Mutations in a minibinder against a SUKH-3 immunity protein

The target is a SUKH-3 immunity protein from Lentzea.

Target sequence: MSPRFSPDVEQRLRRAGWFPGREVDTEAWRVPLEEEGFVFPDVVVRFLREFNDLYLVHDGRGVDVGRQPVEFDPTLAVGEVDRFEAWGADVGRTIAPLGELERGMFFLGMDETGEIYLVSNWAARYGVGDAGLERLLLGYRGEELPQ

Starting binder sequence: SLEESFDEFRLKIPEDKDEDPSDDEIRDFFKSLKELIEEVEEAFDDDDEEVRREVKQLLRSLDKYYYNLRGDESFEEIRDFLREIYDRLKRLVE

Modelled complex:
């Protein structure tokens, strides 16, 4: 059976406090954000149940770009529901907030299929689920989306 | 005022610094320019389609350039890019 993550990614996650089977509360962030108008597909809630409240520090050079800090905290998107709706409409998906890349320079999002996105004044995608998380954390360049 | 915000940014970027800025200082330059562009966007959030389009293009260019940094770029290259964005923004509002 293959390991879920490469050694580098697992180490980054564990240093931030992740461990297999981790579960954190989802209601404290989900209820207020849904009241604001965000939609959280089930896959996003499951992802954040495992990864929310993690702060991954800068980890040097990556495959394509620097391994920048990643913060999983959907509440960083408070007040941004219209922007996330617009980004979702551009790709024909529902994109919910996961947190931020590079200490607030870019938002991270996930759609109902589990695809992970960078969303900002431009957008890119990293792939679905664990594979997408791997690419993000190893410093791959995301695939730029058409405007 | 916008004029004061433009002047503050211009003075923030060293022209003849003896030592290259740190990664944190470079991040601050990009963040500050992004905030300046957003301030312009707020000042012109009426029906001016050309201003709105140019502001979006500048923000996209700034974000993409920063995202693609590997960390071994010369400061001169980064400064030239920041100066180009600044000059385009300044001409937009003059």
């Amino acid at each position: 059976m293959s390991p879920r993550f490469s050694p580098d990614v697992e180490q980054r996650l564990r240093r931030a406090g992740w461990f297999p089977g981790r579960e954190v509360d989802t209601e404290a962030w989900r209820v207020p954000l849904e009241e604001e108008g965000f939609v959280f597909p089930d896959v996003v809630v499951r992802f954040l149940r495992e990864f929310n409240d993690l702060y991954l520090v800068h980890d040097g050079r990556g495959v394509d770009v620097g391994r920048q800090p990643v913060e999983f905290d959907p509440t960083l998107a408070v007040g941004e529901v219209d922007r996330f709706e617009a980004w979702g409409a551009d790709v024909g998906r529902t994109i919910a907030p996961l947190g931020e890349l590079e200490r607030g320079m870019f938002f991270l999002g996930m759609d109902e299929t589990g695809e992970i996105y960078l969303v900002s004044n431009w957008a890119a995608r990293y792939g679905v689920g664990d594979a997408g998380l791997e690419r993000l954390l190893l410093g791959y360049r995301g695939e730029e989306l058409p405007q | 005022s916008l004029e004061e915000s433009f002047d503050e940014f211009r003075l923030k970027i060293p022209e003849d610094k003896d030592e290259d800025p740190s990664d944190d200082e470079i991040r601050d330059f990009f963040k500050s320019l992004k905030e300046l562009i957003e301030e312009v966007e707020e000042a012109f959030d009426d029906d001016d389609e050309e201003v709105r389009r140019e502001v979006k293009q500048l923000l996209r260019s700034l974000d993409k350039y920063y995202y693609n940094l590997r960390g071994d770029e010369s400061f001169e290259e980064i400064r030239d890019f920041l100066r180009e964005i600044y000059d385009r923004l300044k001409r937009l509002v003059e």

All structures and effects described here are computed predictions, and none rests on a binding measurement.

1. Asp24Glu and Arg27Val alter helix 2 of the starting binder, the initial parent sequence. Asp24 forms a salt bridge with target Arg103, while Arg27 pairs with target Glu102 and hydrogen-bonds to the Arg103 backbone. The design ranks about level with the parent, which is retained. Glu24 only grazes Arg103 and Val27 rests against it, but binder Lys31 now reaches its backbone and binder Phe30 meets target Met105, perhaps offsetting the lost bonds.

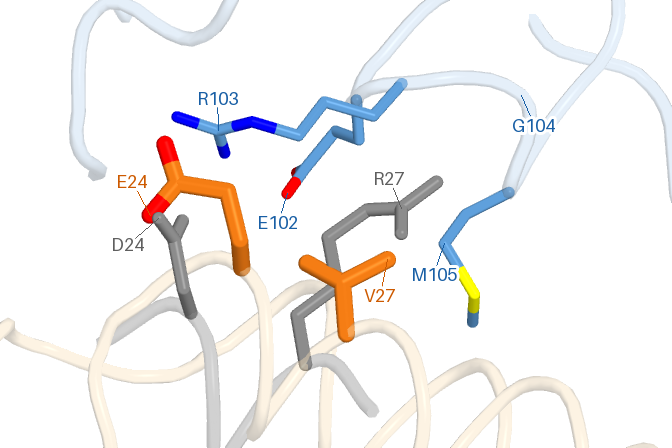
Arg27Val and Asp24Glu beside target Glu102 to Met105, with old side chains gray, new ones orange and target residues blue. Each close-up shows one of several predicted models, with close polar atoms joined by dashes; some don't hold up in repeat predictions, and the text doesn't count them.

2. Lys64Val replaces a helix 3 lysine that lies against target Trp122 and pairs with Glu144, and Asp72Glu lengthens a loop residue that brushes target Arg61. Predicted binding is essentially unchanged, and neither mutation is kept. Val64 still touches Trp122, and a new salt bridge from Glu72 to Arg61 may compensate for the one lost.

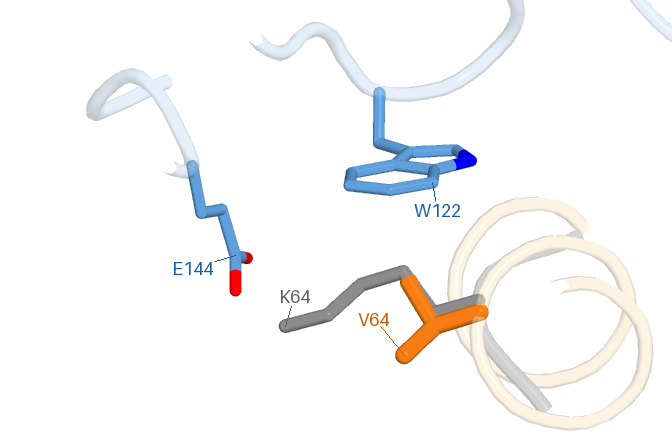
Lys64Val with target Trp122 and Glu144.

3. Arg60Tyr and Arg70Tyr are introduced together. Arg60, in helix 3, contacts target Trp122; Arg70, in the following loop, hydrogen-bonds to the backbone of target Asp64 but lies near the like-charged Arg61. The ranking hardly moves, so the parent stands. Tyr60 adds target Glu144 and Gln147 to its contacts, and Tyr70 covers target Arg61, Asp64 and Val65. Losing the backbone bond, and the bridge from binder Arg27 to target Glu102, may cancel these gains.

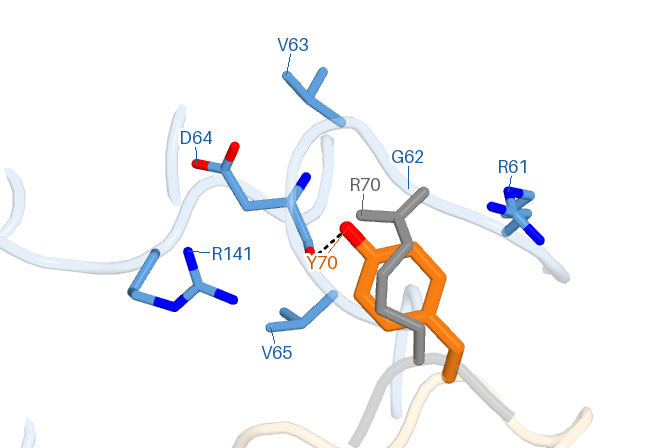
Arg70Tyr with target Arg61 to Val65 and Arg141.

4. Asp24Ala removes the carboxylate paired with target Arg103, and Arg60His changes a residue resting on target Trp122. This design ranks lower and is discarded. His60 keeps Trp122 and hydrogen-bonds to target Glu144, but Ala24 makes no lasting contact, and binder Arg27 loses its bonds to target Glu102 and Arg103. A loosened helix 2 is a plausible cause, although the mutations are not separated.

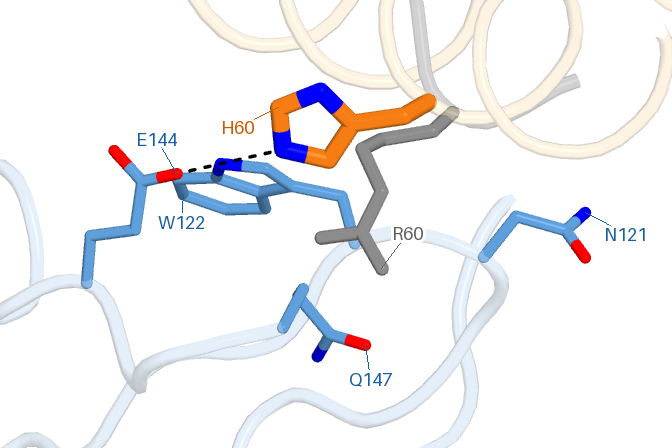
Arg60His with target Asn121, Trp122, Glu144 and Gln147.

5. Lys64Arg, at the residue contacting target Trp122 and Glu144, is combined with Asp72Glu, at the edge of target Arg61. The pair is predicted to impair binding and is dropped. Arg64 preserves the lysine's contacts, whereas Glu72 this time fails to hold Arg61. Binder Tyr67 slips from target Leu101, but it also does so in design 2, so the contacts offer no clear explanation.

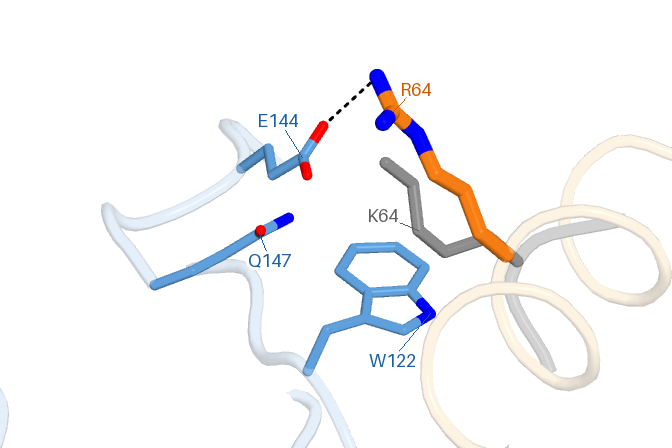
Lys64Arg with target Trp122, Glu144 and Gln147.

6. Tyr67Arg accompanies Lys64Val, which again changes the partner of target Trp122 and Glu144. Tyr67, in helix 3, sits among target Leu101, Phe106, Leu118, Trp122 and Arg141, and hydrogen-bonds to Tyr126 and the Gly142 backbone. The result ranks below the parent, which is kept. Arg67 retains much of this packing and the Tyr126 bond, but brings a charge into a largely hydrophobic pocket. Because Val64 is tolerated in design 2, the arginine is the likelier cause.

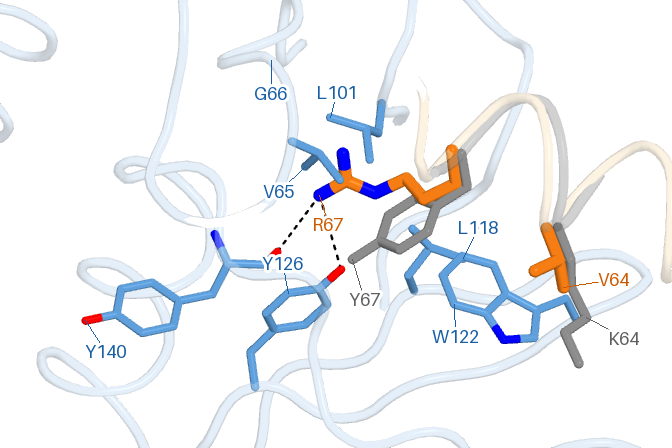
Tyr67Arg and Lys64Val with target Val65, Gly66, Leu101, Leu118, Trp122, Tyr126 and Tyr140.

7. Asp24Glu extends the partner of target Arg103, while Arg70Asn replaces the arginine that bonds to the target Asp64 backbone near Arg61. Binding is predicted to improve, and this design becomes the parent sequence. Glu24 keeps the salt bridge, and Asn70 hydrogen-bonds to the backbone of target Gly62, Asp64 and Gly66. A small neutral amide seems well suited to this exposed backbone. Charge relief alone is a weaker explanation, since Tyr70 offers it too in design 3.

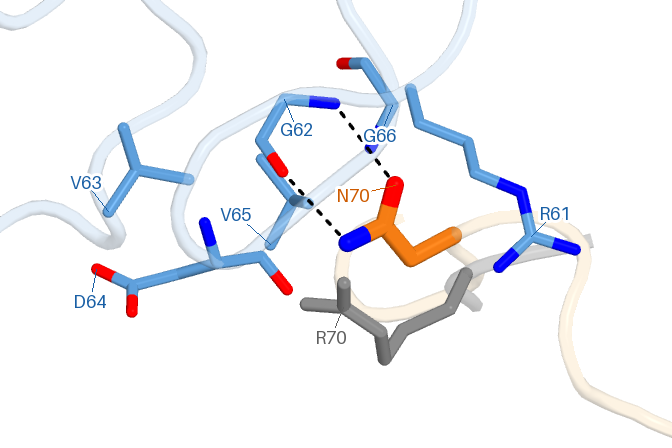
Arg70Asn with target Arg61 to Gly66.

8. Lys31Tyr changes a helix 2 residue in slight contact with target Met105, and Asn68Asp a helix 3 residue hydrogen-bonded to target Arg141. The design ranks lower and is not adopted. Tyr31 lies against Met105 and Asp68 forms a salt bridge with Arg141. However, binder Glu24 and Arg27 lose their bridges to target Arg103 and Glu102, which may outweigh the additions.

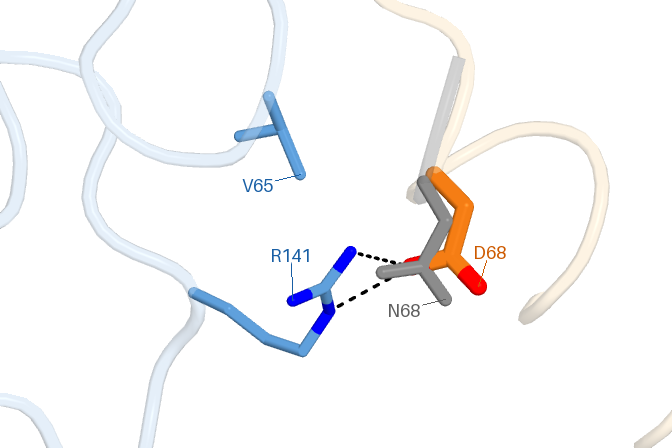
Asn68Asp with target Val65 and Arg141.

9. Lys31Arg is made alone, at the lysine that skims target Met105. It is predicted to impair binding, leaving the parent unchanged. Arg31 contacts Met105 and bonds to the target Arg103 backbone, while binder Arg27 loses its bonds to the backbone of Glu102 and Arg103. The two binder arginines may be competing for one stretch of target loop.

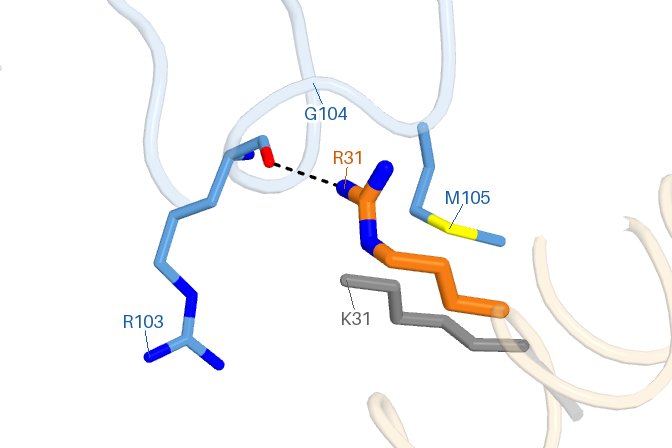
Lys31Arg with target Arg103, Gly104 and Met105.

10. Arg53Glu and Asp63Glu both fall in helix 3. Arg53 has no persistent partner on the target, whereas Asp63 touches target Phe106 and hydrogen-bonds to Ser120 and Asn121. The design ranks higher, and both mutations are carried forward. Glu63 keeps those interactions and also fits against Asn121 and target Trp122. Its longer reach probably helps, though an indirect effect of Glu53, still out of contact, cannot be excluded.

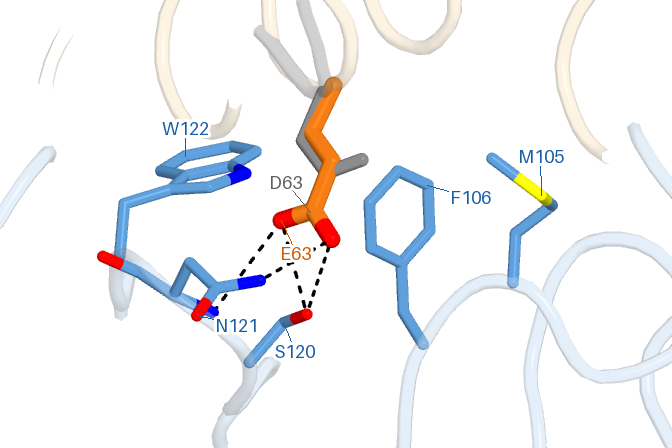
Asp63Glu with target Met105, Phe106, Ser120, Asn121 and Trp122.

11. Tyr67Phe removes the pocket residue's hydroxyl, which bonds to target Tyr126 and the Gly142 backbone, and Asn68Asp charges the partner of target Arg141. Predicted binding is impaired, so the parent remains. Phe67 fills the pocket without those bonds, Asp68 pairs with Arg141, and binder Asn70 lets go of target Gly62 and Asp64. The missing hydroxyl may matter, but Asp68 also appears in the lower-ranked design 8 and could share responsibility.

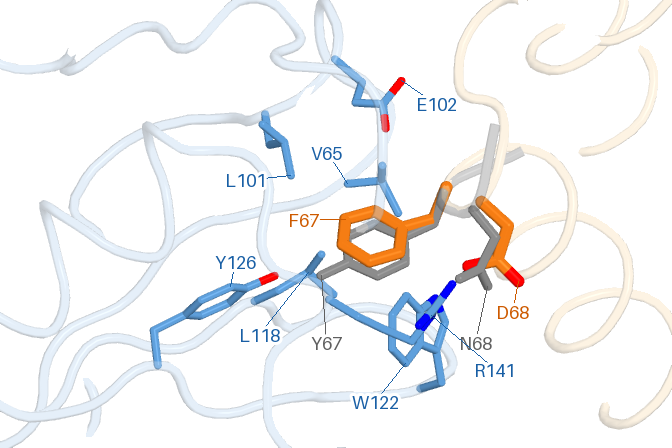
Tyr67Phe and Asn68Asp with target Val65, Leu101, Glu102, Leu118, Trp122, Tyr126 and Arg141.

12. Tyr66Ser shortens a helix 3 side chain lying against target Glu102 and Met105. This single mutation ranks higher and joins the parent sequence. Ser66 hydrogen-bonds to Glu102, and the contacts of helix 2 rearrange: binder Arg27 leaves target Arg103 for Gln68, binder Asp28 pairs with Arg103, and binder Lys34 settles against Met105. Removing the ring apparently gives this helix room to fit differently.

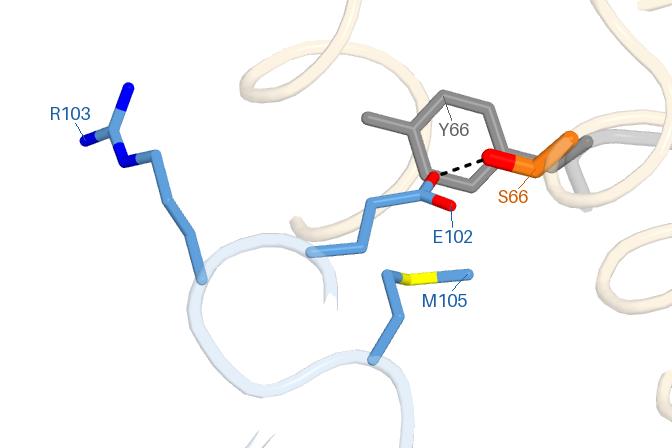
Tyr66Ser with target Glu102, Arg103 and Met105.

13. Lys31Arg is now paired with Leu62Asn. In this parent, Lys31 touches target Gly104 and Met105, and Leu62, in helix 3, has no stable target contact. The combination is predicted to improve binding and becomes the parent. Arg31 forms a salt bridge with target Glu102 and bonds to the backbone of Glu102 and Arg103, while Asn62 just reaches Met105. The contrast with design 9 may arise because binder Arg27 has moved toward target Gln68, although Asn62 could also contribute.

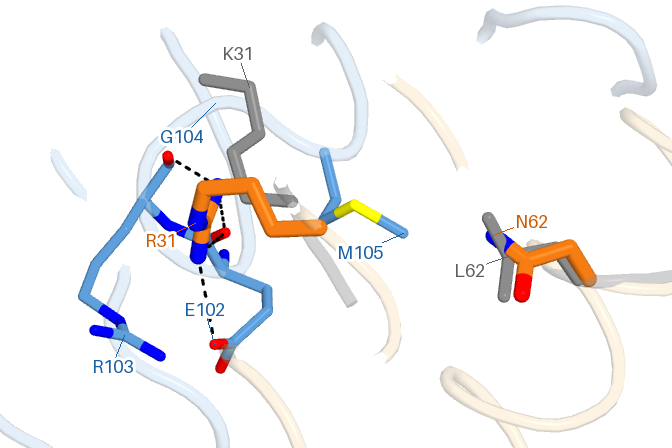
Lys31Arg and Leu62Asn with target Glu102 to Met105.

14. Glu19Lys, in a loop, and Lys90Glu, in helix 4, reverse the charges of residues that do not engage the target. The design ranks much like the parent and is set aside. Neither new side chain finds a target partner, consistent with positions outside the interface.

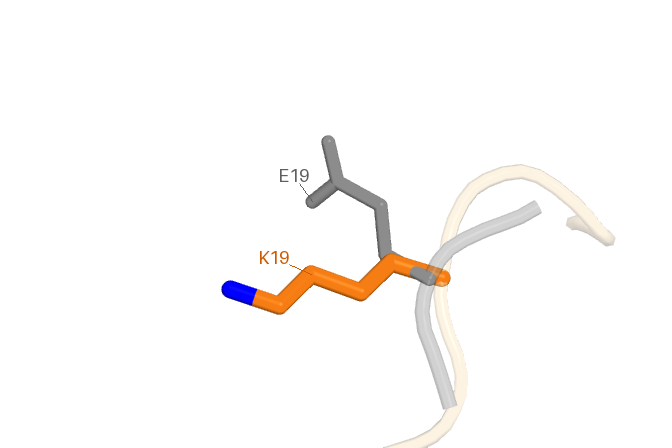
Glu19Lys, with no target residue close enough to be drawn.

15. Asp23Glu lengthens a helix 2 residue hydrogen-bonded to target His58, and Phe44Leu alters a loop residue with no regular target contact. No appreciable change in binding is predicted, and the parent is retained. Glu23 still touches His58 but bonds to target Gln68 instead, apparently an even exchange. Leu44 stays out of contact.

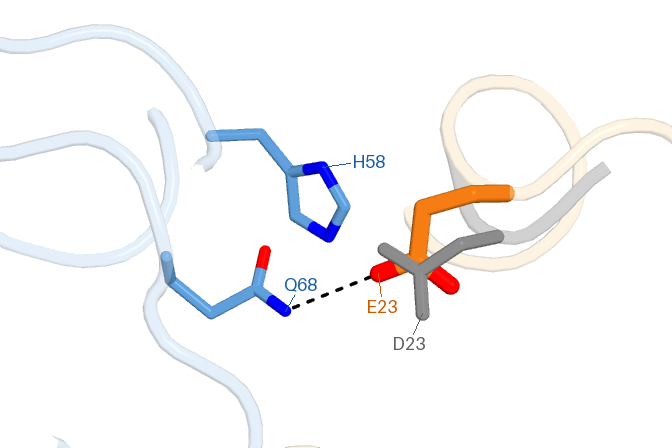
Asp23Glu with target His58 and Gln68.

16. Asp23Glu, at the partner of target His58, is combined with Glu35Lys, at a helix 2 position that does not engage the target. The two sequences rank about equally, so the parent continues. Glu23 again switches its hydrogen bond to target Gln68 and Lys35 finds no partner, suggesting that either acid serves at position 23.

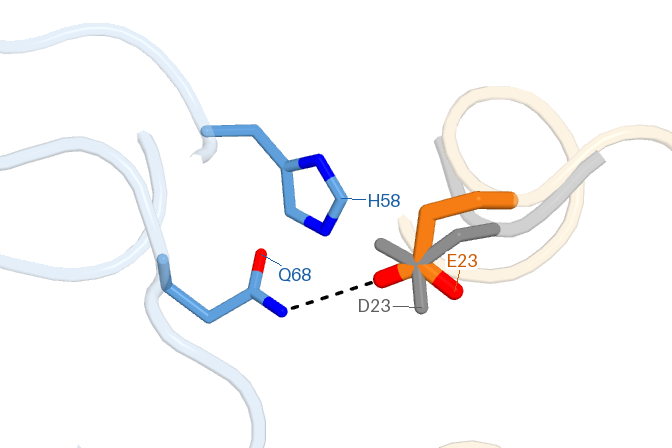
Asp23Glu beside target His58 and Gln68.

17. Phe30Asp replaces a helix 2 ring that grazes target Met105, and Glu63Asp shortens the residue contacting target Phe106, Ser120, Asn121 and Trp122. The design ranks lower, and neither mutation is kept. Asp30 remains marginal to the interface, while Asp63 loses its hydrogen bonds to Trp122 and the Asn121 backbone. This agrees with design 10, but replacing a hydrophobic ring with a charge might also disturb the binder's own packing.

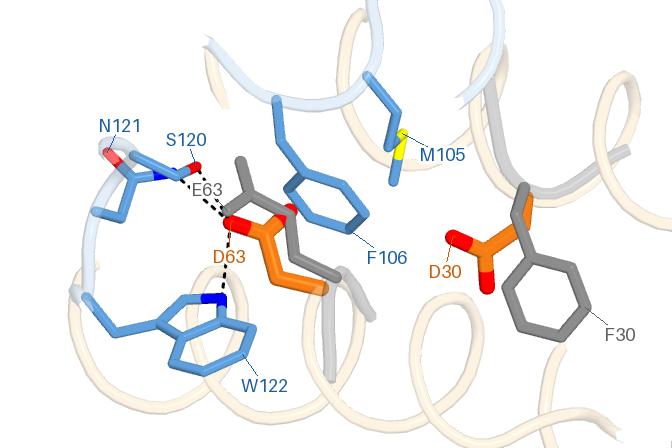
Glu63Asp and Phe30Asp with target Met105, Phe106, Ser120, Asn121 and Trp122.

The best sequence overall is design 13, which carries Asp24Glu, Lys31Arg, Arg53Glu, Leu62Asn, Asp63Glu, Tyr66Ser and Arg70Asn. It ranks far higher than the starting binder, and its interface is predicted with confidence.

Final binder sequence: SLEESFDEFRLKIPEDKDEDPSDEEIRDFFRSLKELIEEVEEAFDDDDEEVREEVKQLLRSNEKYSYNLNGDESFEEIRDFLREIYDRLKRLVE

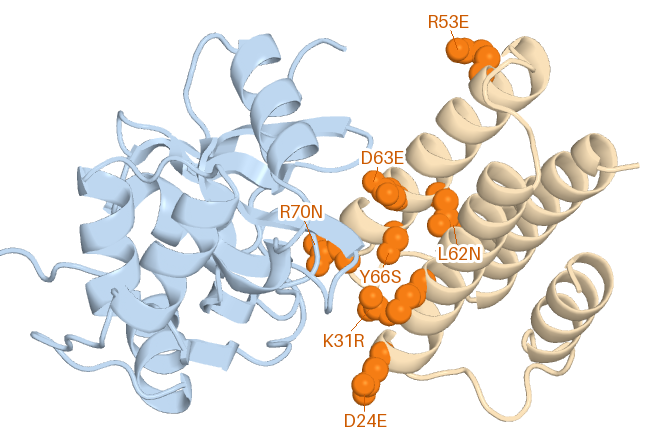
The final complex, with the target pale blue, the binder pale orange and side chains that differ from the start as orange spheres.

The predictions favor a binder anchored by helix 3, with tyrosine at position 67 filling the target pocket of Leu101, Phe106, Leu118 and Trp122 and bonding to Tyr126. Nearby, they favor glutamate at binder position 63 to reach target Ser120, Asn121 and Trp122, and a small residue such as serine at 66. Neutral asparagines suit binder position 68, facing target Arg141, and position 70, facing the backbone of target Gly62 to Gly66.

On helix 2, the favored arrangement places acids at binder positions 24 and 28 against target Arg103. Arginine at 31 engages target Glu102, but is favored only in the later setting that includes binder Ser66 and Asn62.

Lower-ranked designs argue against arginine or phenylalanine at binder position 67, aspartate at 30, 63 or 68, alanine at 24, histidine at 60, tyrosine at 31 and arginine at 64, although each is tested only alongside another mutation. An added contact is not enough in these predictions when neighboring residues lose theirs.